Side-chain replacements in a minibinder against a lipocalin-like protein

The target was a lipocalin-like domain-containing protein from Pseudomonadota.

Target sequence: MTLVGAWLVDETDELALARLGNVLLEFDESGGLRYTIREHDKRQIINLRYRVEGSTIVTDQPSAPQVERTQFSFAEDGVLTLAFGGIPYRFVRAPGS

Starting binder sequence: SKNEIIDEAIEIAEKILGDNADNLTYEDIKKVLRAFEKIEDYLDDEIVDFLKEVQEEVKNEDKPDFWFLIIMLFRLLSLVIEFRKRNQ

All structures and changes in binding described here were computed, and none was checked by experiment.

The first step, I71→R/F74→T in the binder, was predicted to be severely damaging. In helix 4, I71 had rested against the target's L20, V23 and Y35, and F74 against its I37 and Q44. Afterwards the binder could not be placed reliably. A charge in a hydrophobic patch and the loss of an aromatic ring were both plausible causes. The starting sequence remained the working design.

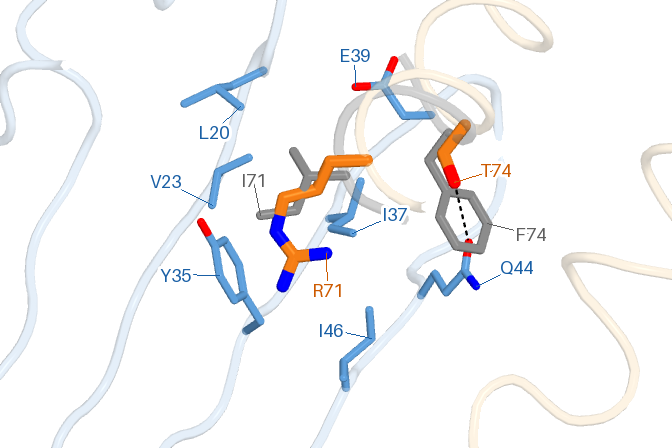
I71→R/F74→T near target L20, V23, Y35, I37 and Q44, with old side chains gray, new ones orange and target residues blue. In every panel, a dashed line is a polar contact in that particular model; the discussion ignores those that don't recur across predictions.

Predicted affinity increased with D65→P/F66→L/R75→H. The binder's loop residue D65 had sat near the like-charged target E68, whereas proline lay against E68 and F84, presumably without that repulsion. Next door, L66 kept the backbone hydrogen bond to E68 and touched target Q61 in place of target P65. In helix 4, H75 traded arginine's salt bridge with target E39 for a hydrogen bond and stayed beside the target's A18 to G21. Binder Y26 also gained a hydrogen bond to E68. The credit could not be divided, and all three replacements entered the working design.

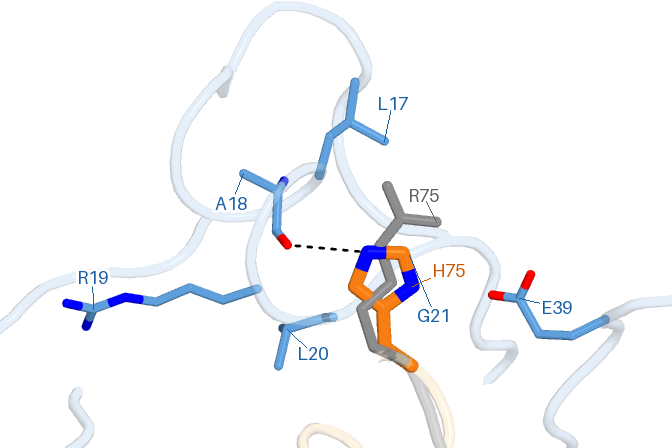
R75→H beside target A18, R19, L20, G21 and E39.

E14→D/I71→A was predicted to be tolerated, with no gain to justify keeping it. The shorter acid in helix 1 preserved the salt bridge to target K42. A71 lost target L20 and V23 but touched Y35 and I37, suggesting that this hydrophobic site did not require isoleucine's full bulk.

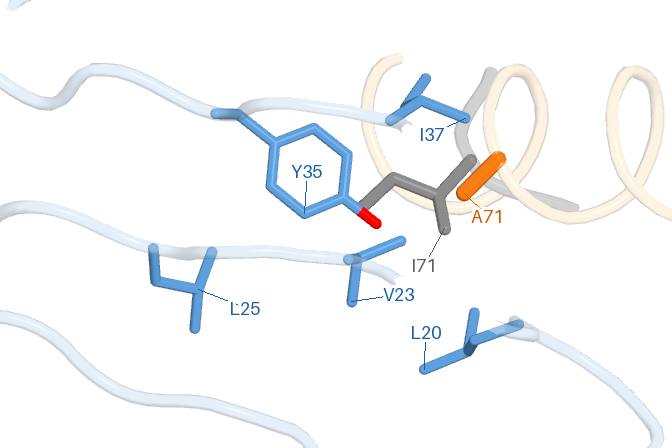
I71→A among target L20, V23, L25, Y35 and I37.

The next step, L66→Q/H75→A, was inferior to the working design by the score. Q66 kept its backbone hydrogen bond but no longer lay against target Q61 and S63. A75 touched only target L20, giving up histidine's hydrogen bonds to E39 and the A18 backbone. Either loss could have explained the decline.

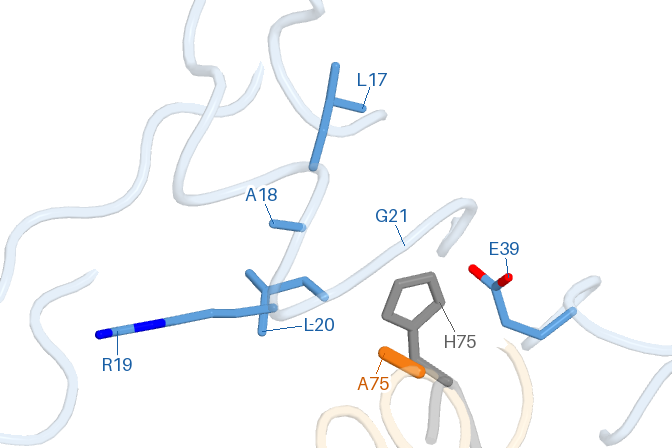
H75→A beside target A18, R19, L20, G21 and E39.

With G18→A/F50→Y, predicted affinity decreased. Position 18 in helix 1 only grazed target Q44, before and after. In helix 3, Y50 kept phenylalanine's contact with target R19 and added a hydrogen bond to its backbone. The contacts did not explain the outcome, and an extra hydrogen bond was evidently no guarantee of improvement.

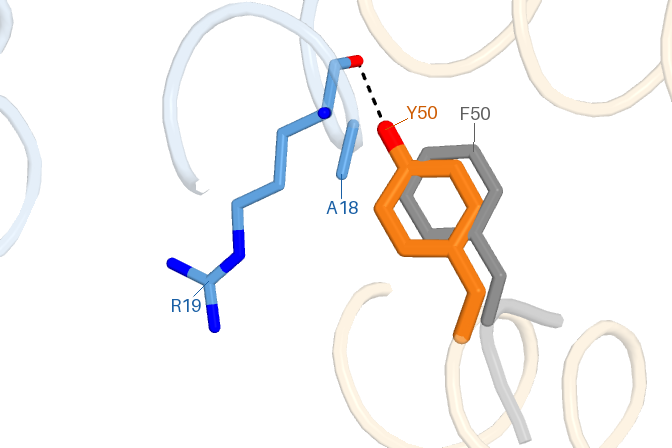
F50→Y next to target A18 and R19.

P65→H/F74→T/H75→L was predicted to be harmful. H65 exchanged contact with target E68 for a hydrogen bond to the R69 backbone, and T74 still reached target I37 and Q44, though with a smaller side chain. L75 stayed against target R19, L20 and G21, but leucine's side chain cannot form hydrogen bonds, and those to A18 and E39 disappeared. This again hinted that position 75 needed polar atoms as well as bulk.

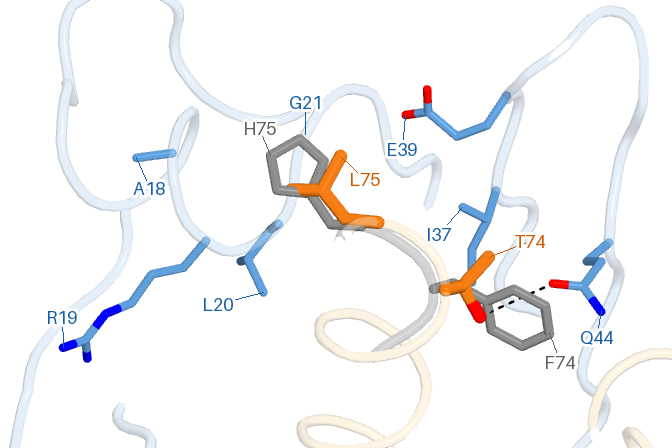
H75→L and F74→T with target R19, L20, G21, I37, E39 and Q44.

The combination G18→L/F50→K/F68→M also proved inferior by the score. L18 reached target K42 and Q44, while K50 left target R19 for A18, perhaps because two positive charges repelled each other. In helix 4, F68 had fitted against the target's L20, F84 and Y89, and methionine lost Y89. A flexible chain may have filled this largely aromatic site less well than a ring.

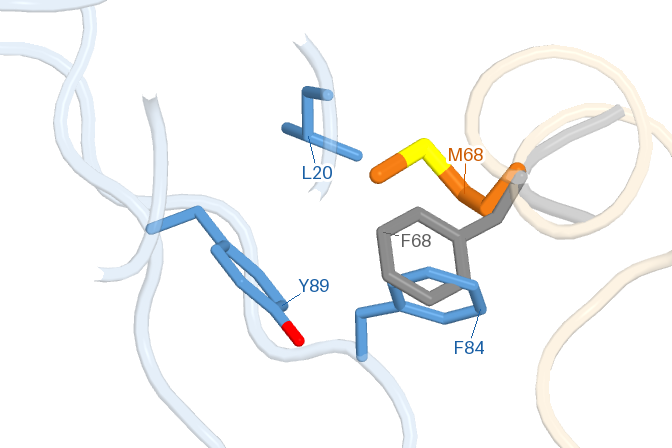
F68→M among target L20, F84 and Y89.

A21→F/P65→V was predicted to be harmless, and the working design stayed as it was. The binder's loop residue A21 had touched target I46, but phenylalanine found no lasting partner. V65 met target E68 and F84 just as proline had, suggesting that a compact, uncharged side chain mattered more here than proline's ring.

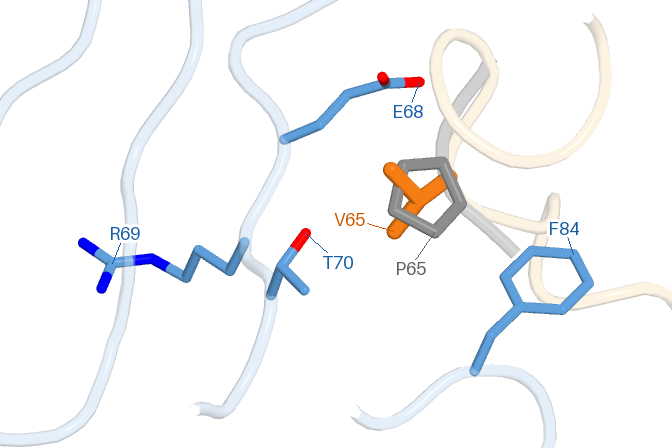
P65→V beside target E68, R69, T70 and F84.

Predicted affinity was essentially unchanged by E53→L/L79→A, which was not retained. In helix 3, E53 had formed a salt bridge with target R19, and leucine instead lay against that arginine, whose long side chain offers nonpolar surface as well as charge. Position 79 in helix 4 had no consistent target contact in either form. The salt bridge therefore appeared replaceable.

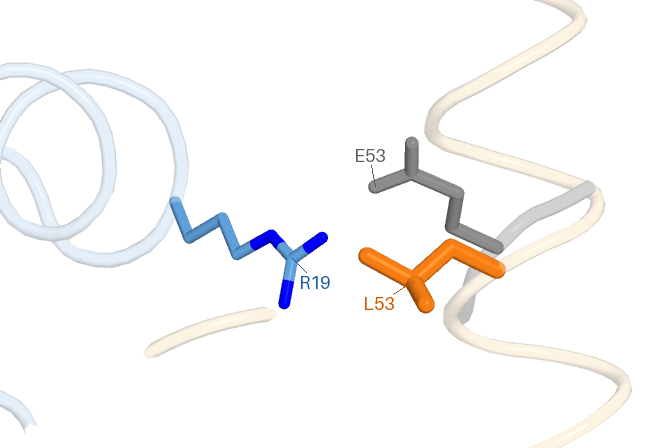
E53→L next to target R19.

The step P65→Y/F68→N/I81→H was predicted to be damaging. Y65 touched target F84 and G85 but left E68, and binder Y26 lost its hydrogen bond to E68. The small, polar N68 kept only target F84, losing L20 and Y89. H81 in helix 4 met target H40 as isoleucine had. The first two replacements were thus the likelier culprits.

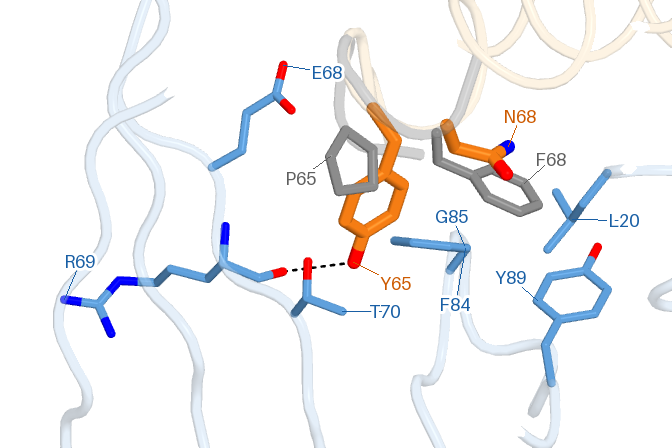
P65→Y/F68→N with target L20, E68, F84, G85 and Y89.

E53→I/L79→F came out about level with the working design by the score and was set aside. Like leucine before it, I53 substituted nonpolar contact with target R19 for the salt bridge. F79 merely brushed target A18, so its added bulk contributed little to the interface.

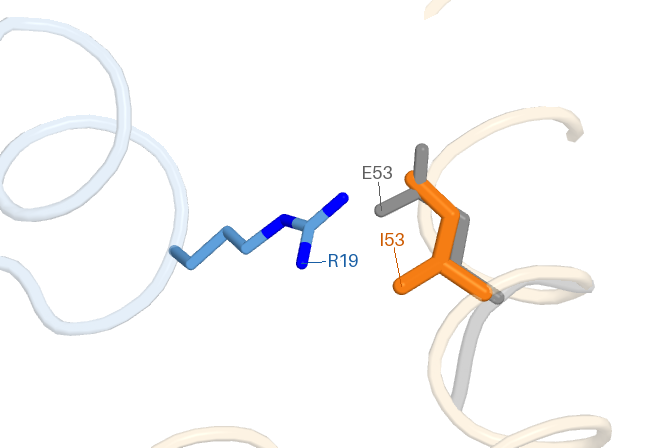
E53→I next to target R19.

F50→L/E53→F was predicted to be advantageous. L50 maintained the contact with target R19, while F53 lay against both R19 and target I87. Leucine and isoleucine at 53 had not reached I87, so the larger ring plausibly supplied the gain, although the contribution of L50 was not tested separately. Binder H75 also added a hydrogen bond to the backbone of target L17, and binder A21 eased away from target I46. Both replacements joined the working design.

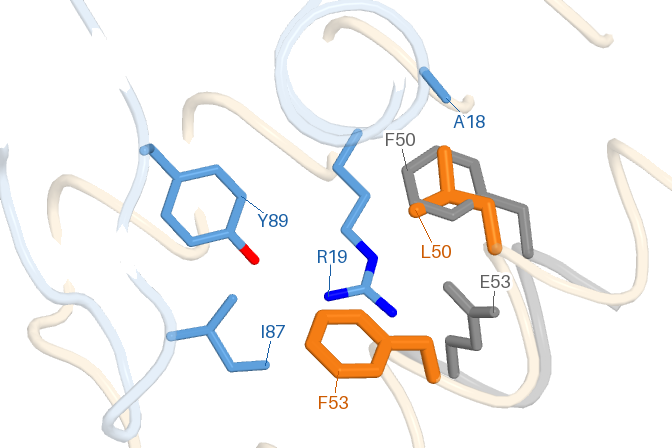
E53→F and F50→L with target A18, R19, I87 and Y89.

Against this updated design, L24→V/K59→S was predicted to be tolerated but offered no advantage. Loop residue 24 hydrogen-bonded to target S63 through its backbone, which valine did equally well. Position 59 in helix 3 did not engage the target as either lysine or serine. Neither replacement was kept.

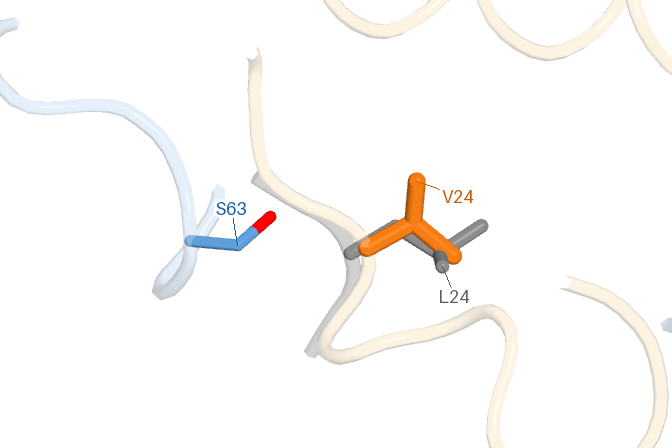
L24→V near target S63.

Nor did predicted affinity move appreciably with I39→V/E40→K, which was also dropped. These two binder residues in helix 2 had no persistent contact with the target before or after, which probably explained why even a charge reversal made so little difference.

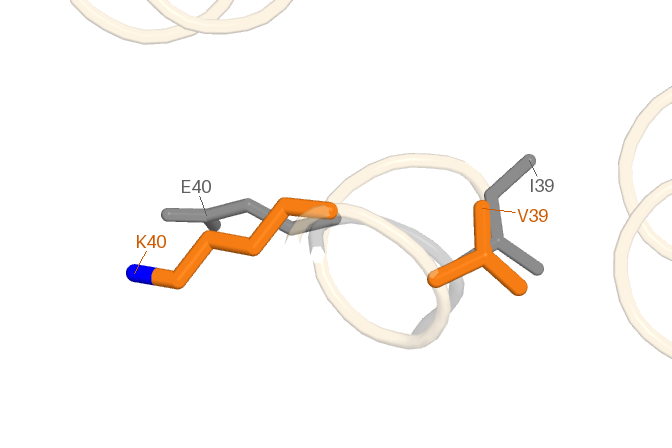
I39→V/E40→K, with no target residue close enough to be drawn.

A21→G/L66→K/H75→Y decreased predicted affinity. Position 21 was only marginally in contact either way. K66 kept the backbone bond to target E68 but lost leucine's contacts with Q61, S63 and A64. Y75 lay against the target's A18 to G21 and E39, yet made none of histidine's hydrogen bonds, so having a polar group was apparently not enough unless it was suitably placed. Binder L24 also lost its bond to target S63.

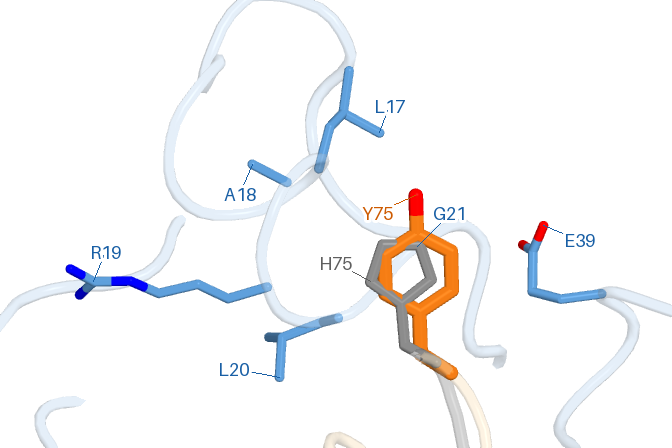
H75→Y beside target L17, A18, R19, L20, G21 and E39.

The replacements I70→T/I71→P were predicted to be harmful. In helix 4, I70 had leaned on target Y35, whereas threonine only skimmed Y35 and I37. P71 touched target V23, Y35 and I37 but lost L20. Since alanine at 71 had also lost L20 without penalty, the likelier causes were the looser fit at 70 or strain from proline, which lacks the backbone hydrogen that helices use for bonding.

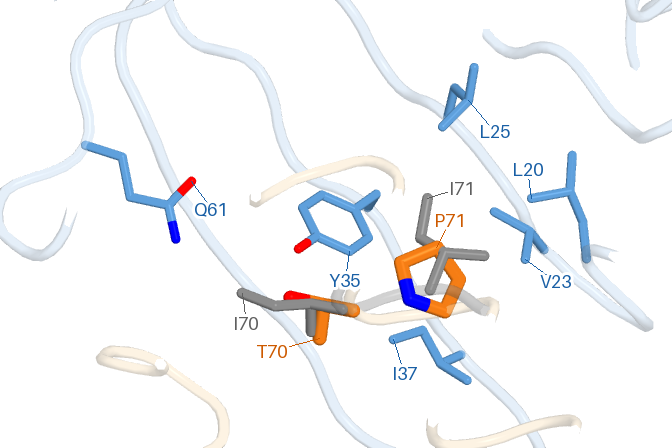
I71→P and I70→T with target L20, V23, Y35 and I37.

By the score, Y26→W/P65→Y/I71→F was inferior. In helix 2, W26 lost tyrosine's hydrogen bond to target E68 and most of its contact with target P65. Binder Y65 again left E68, though it hydrogen-bonded to the backbone of target G85. F71 added target L25 to its neighbors, while binder W67 lost that same residue, possibly a sign of crowding. No single replacement could be blamed.

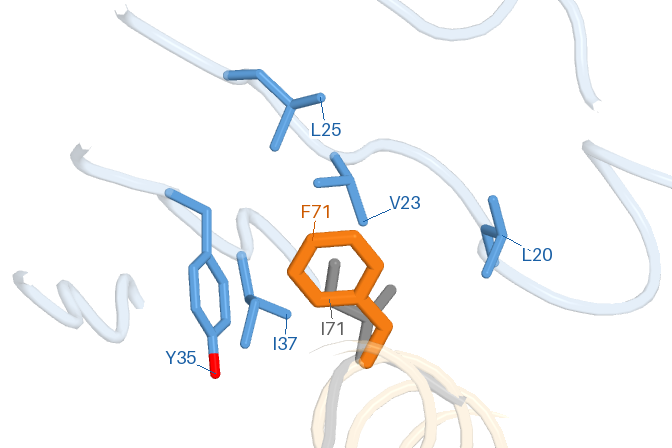
I71→F among target L20, V23, L25, Y35 and I37.

L24→V/E46→P was predicted to be harmless and was not carried forward. V24 once more preserved the backbone hydrogen bond to target S63. Binder position 46 in helix 3 stayed clear of the target as either glutamate or proline, consistent with the lack of effect.

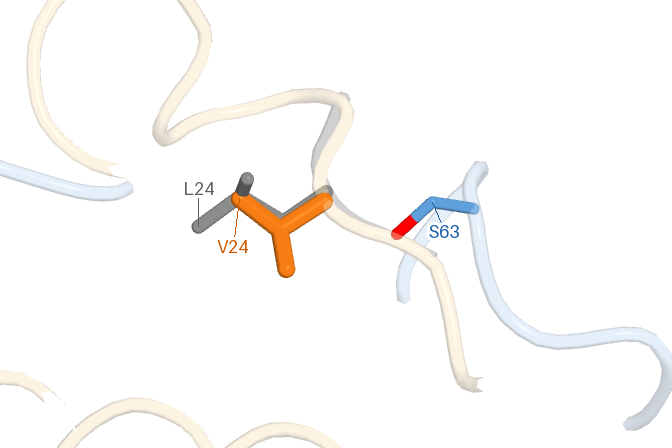
L24→V beside target S63.

The best design overall carried D65→P/F66→L/R75→H and F50→L/E53→F. It was far superior to the starting binder by the score, and its interface was predicted with confidence.

Final binder sequence: SKNEIIDEAIEIAEKILGDNADNLTYEDIKKVLRAFEKIEDYLDDEIVDLLKFVQEEVKNEDKPPLWFLIIMLFHLLSLVIEFRKRNQ

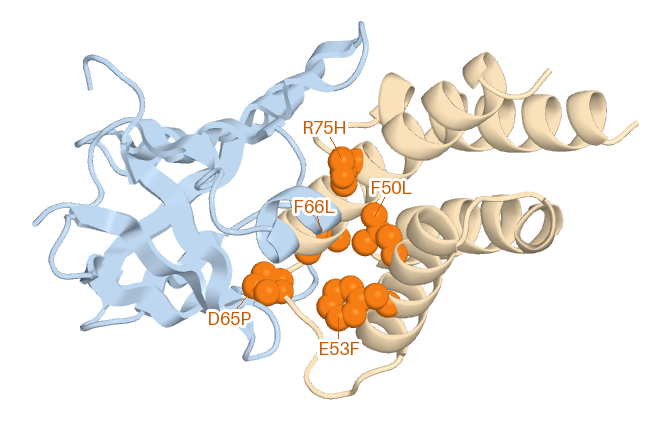
The final complex, with the target pale blue, the binder pale orange and side chains that differ from the start as orange spheres.

For this target, the predictions favored an interface built on helix 4 and the loop before it, with nonpolar side chains at the center. Binder W67, which was never varied, lay among the target's L25, L33, Y35, L48 and T59. The favored residues around it were phenylalanine at 68 for target L20, F84 and Y89, isoleucine at 70 for Y35, a small or medium aliphatic residue at 71, and phenylalanine at 74 for I37 and Q44. Leucine suited position 66, and proline or valine suited 65, beside the acidic target E68.

Around that center, the predictions favored histidine at 75, bonding to target E39 and the L17 and A18 backbone, and tyrosine at 26, bonding to target E68. On helix 3 they favored leucine at 50 with phenylalanine at 53, covering target R19 and reaching I87. Either acid at 14 paired with target K42, while the replacements tried at binder positions 24, 39, 40, 46, 59 and 79 mattered little.

The choices to avoid were inferred from combined replacements, so each remained provisional. The predictions disfavored designs with arginine, proline or phenylalanine at 71, threonine at 70 or 74, a large ring at 65, a long polar side chain at 66, lysine or tyrosine at 50, no aromatic ring at 68, or a residue at 75 that gave up the hydrogen bonds.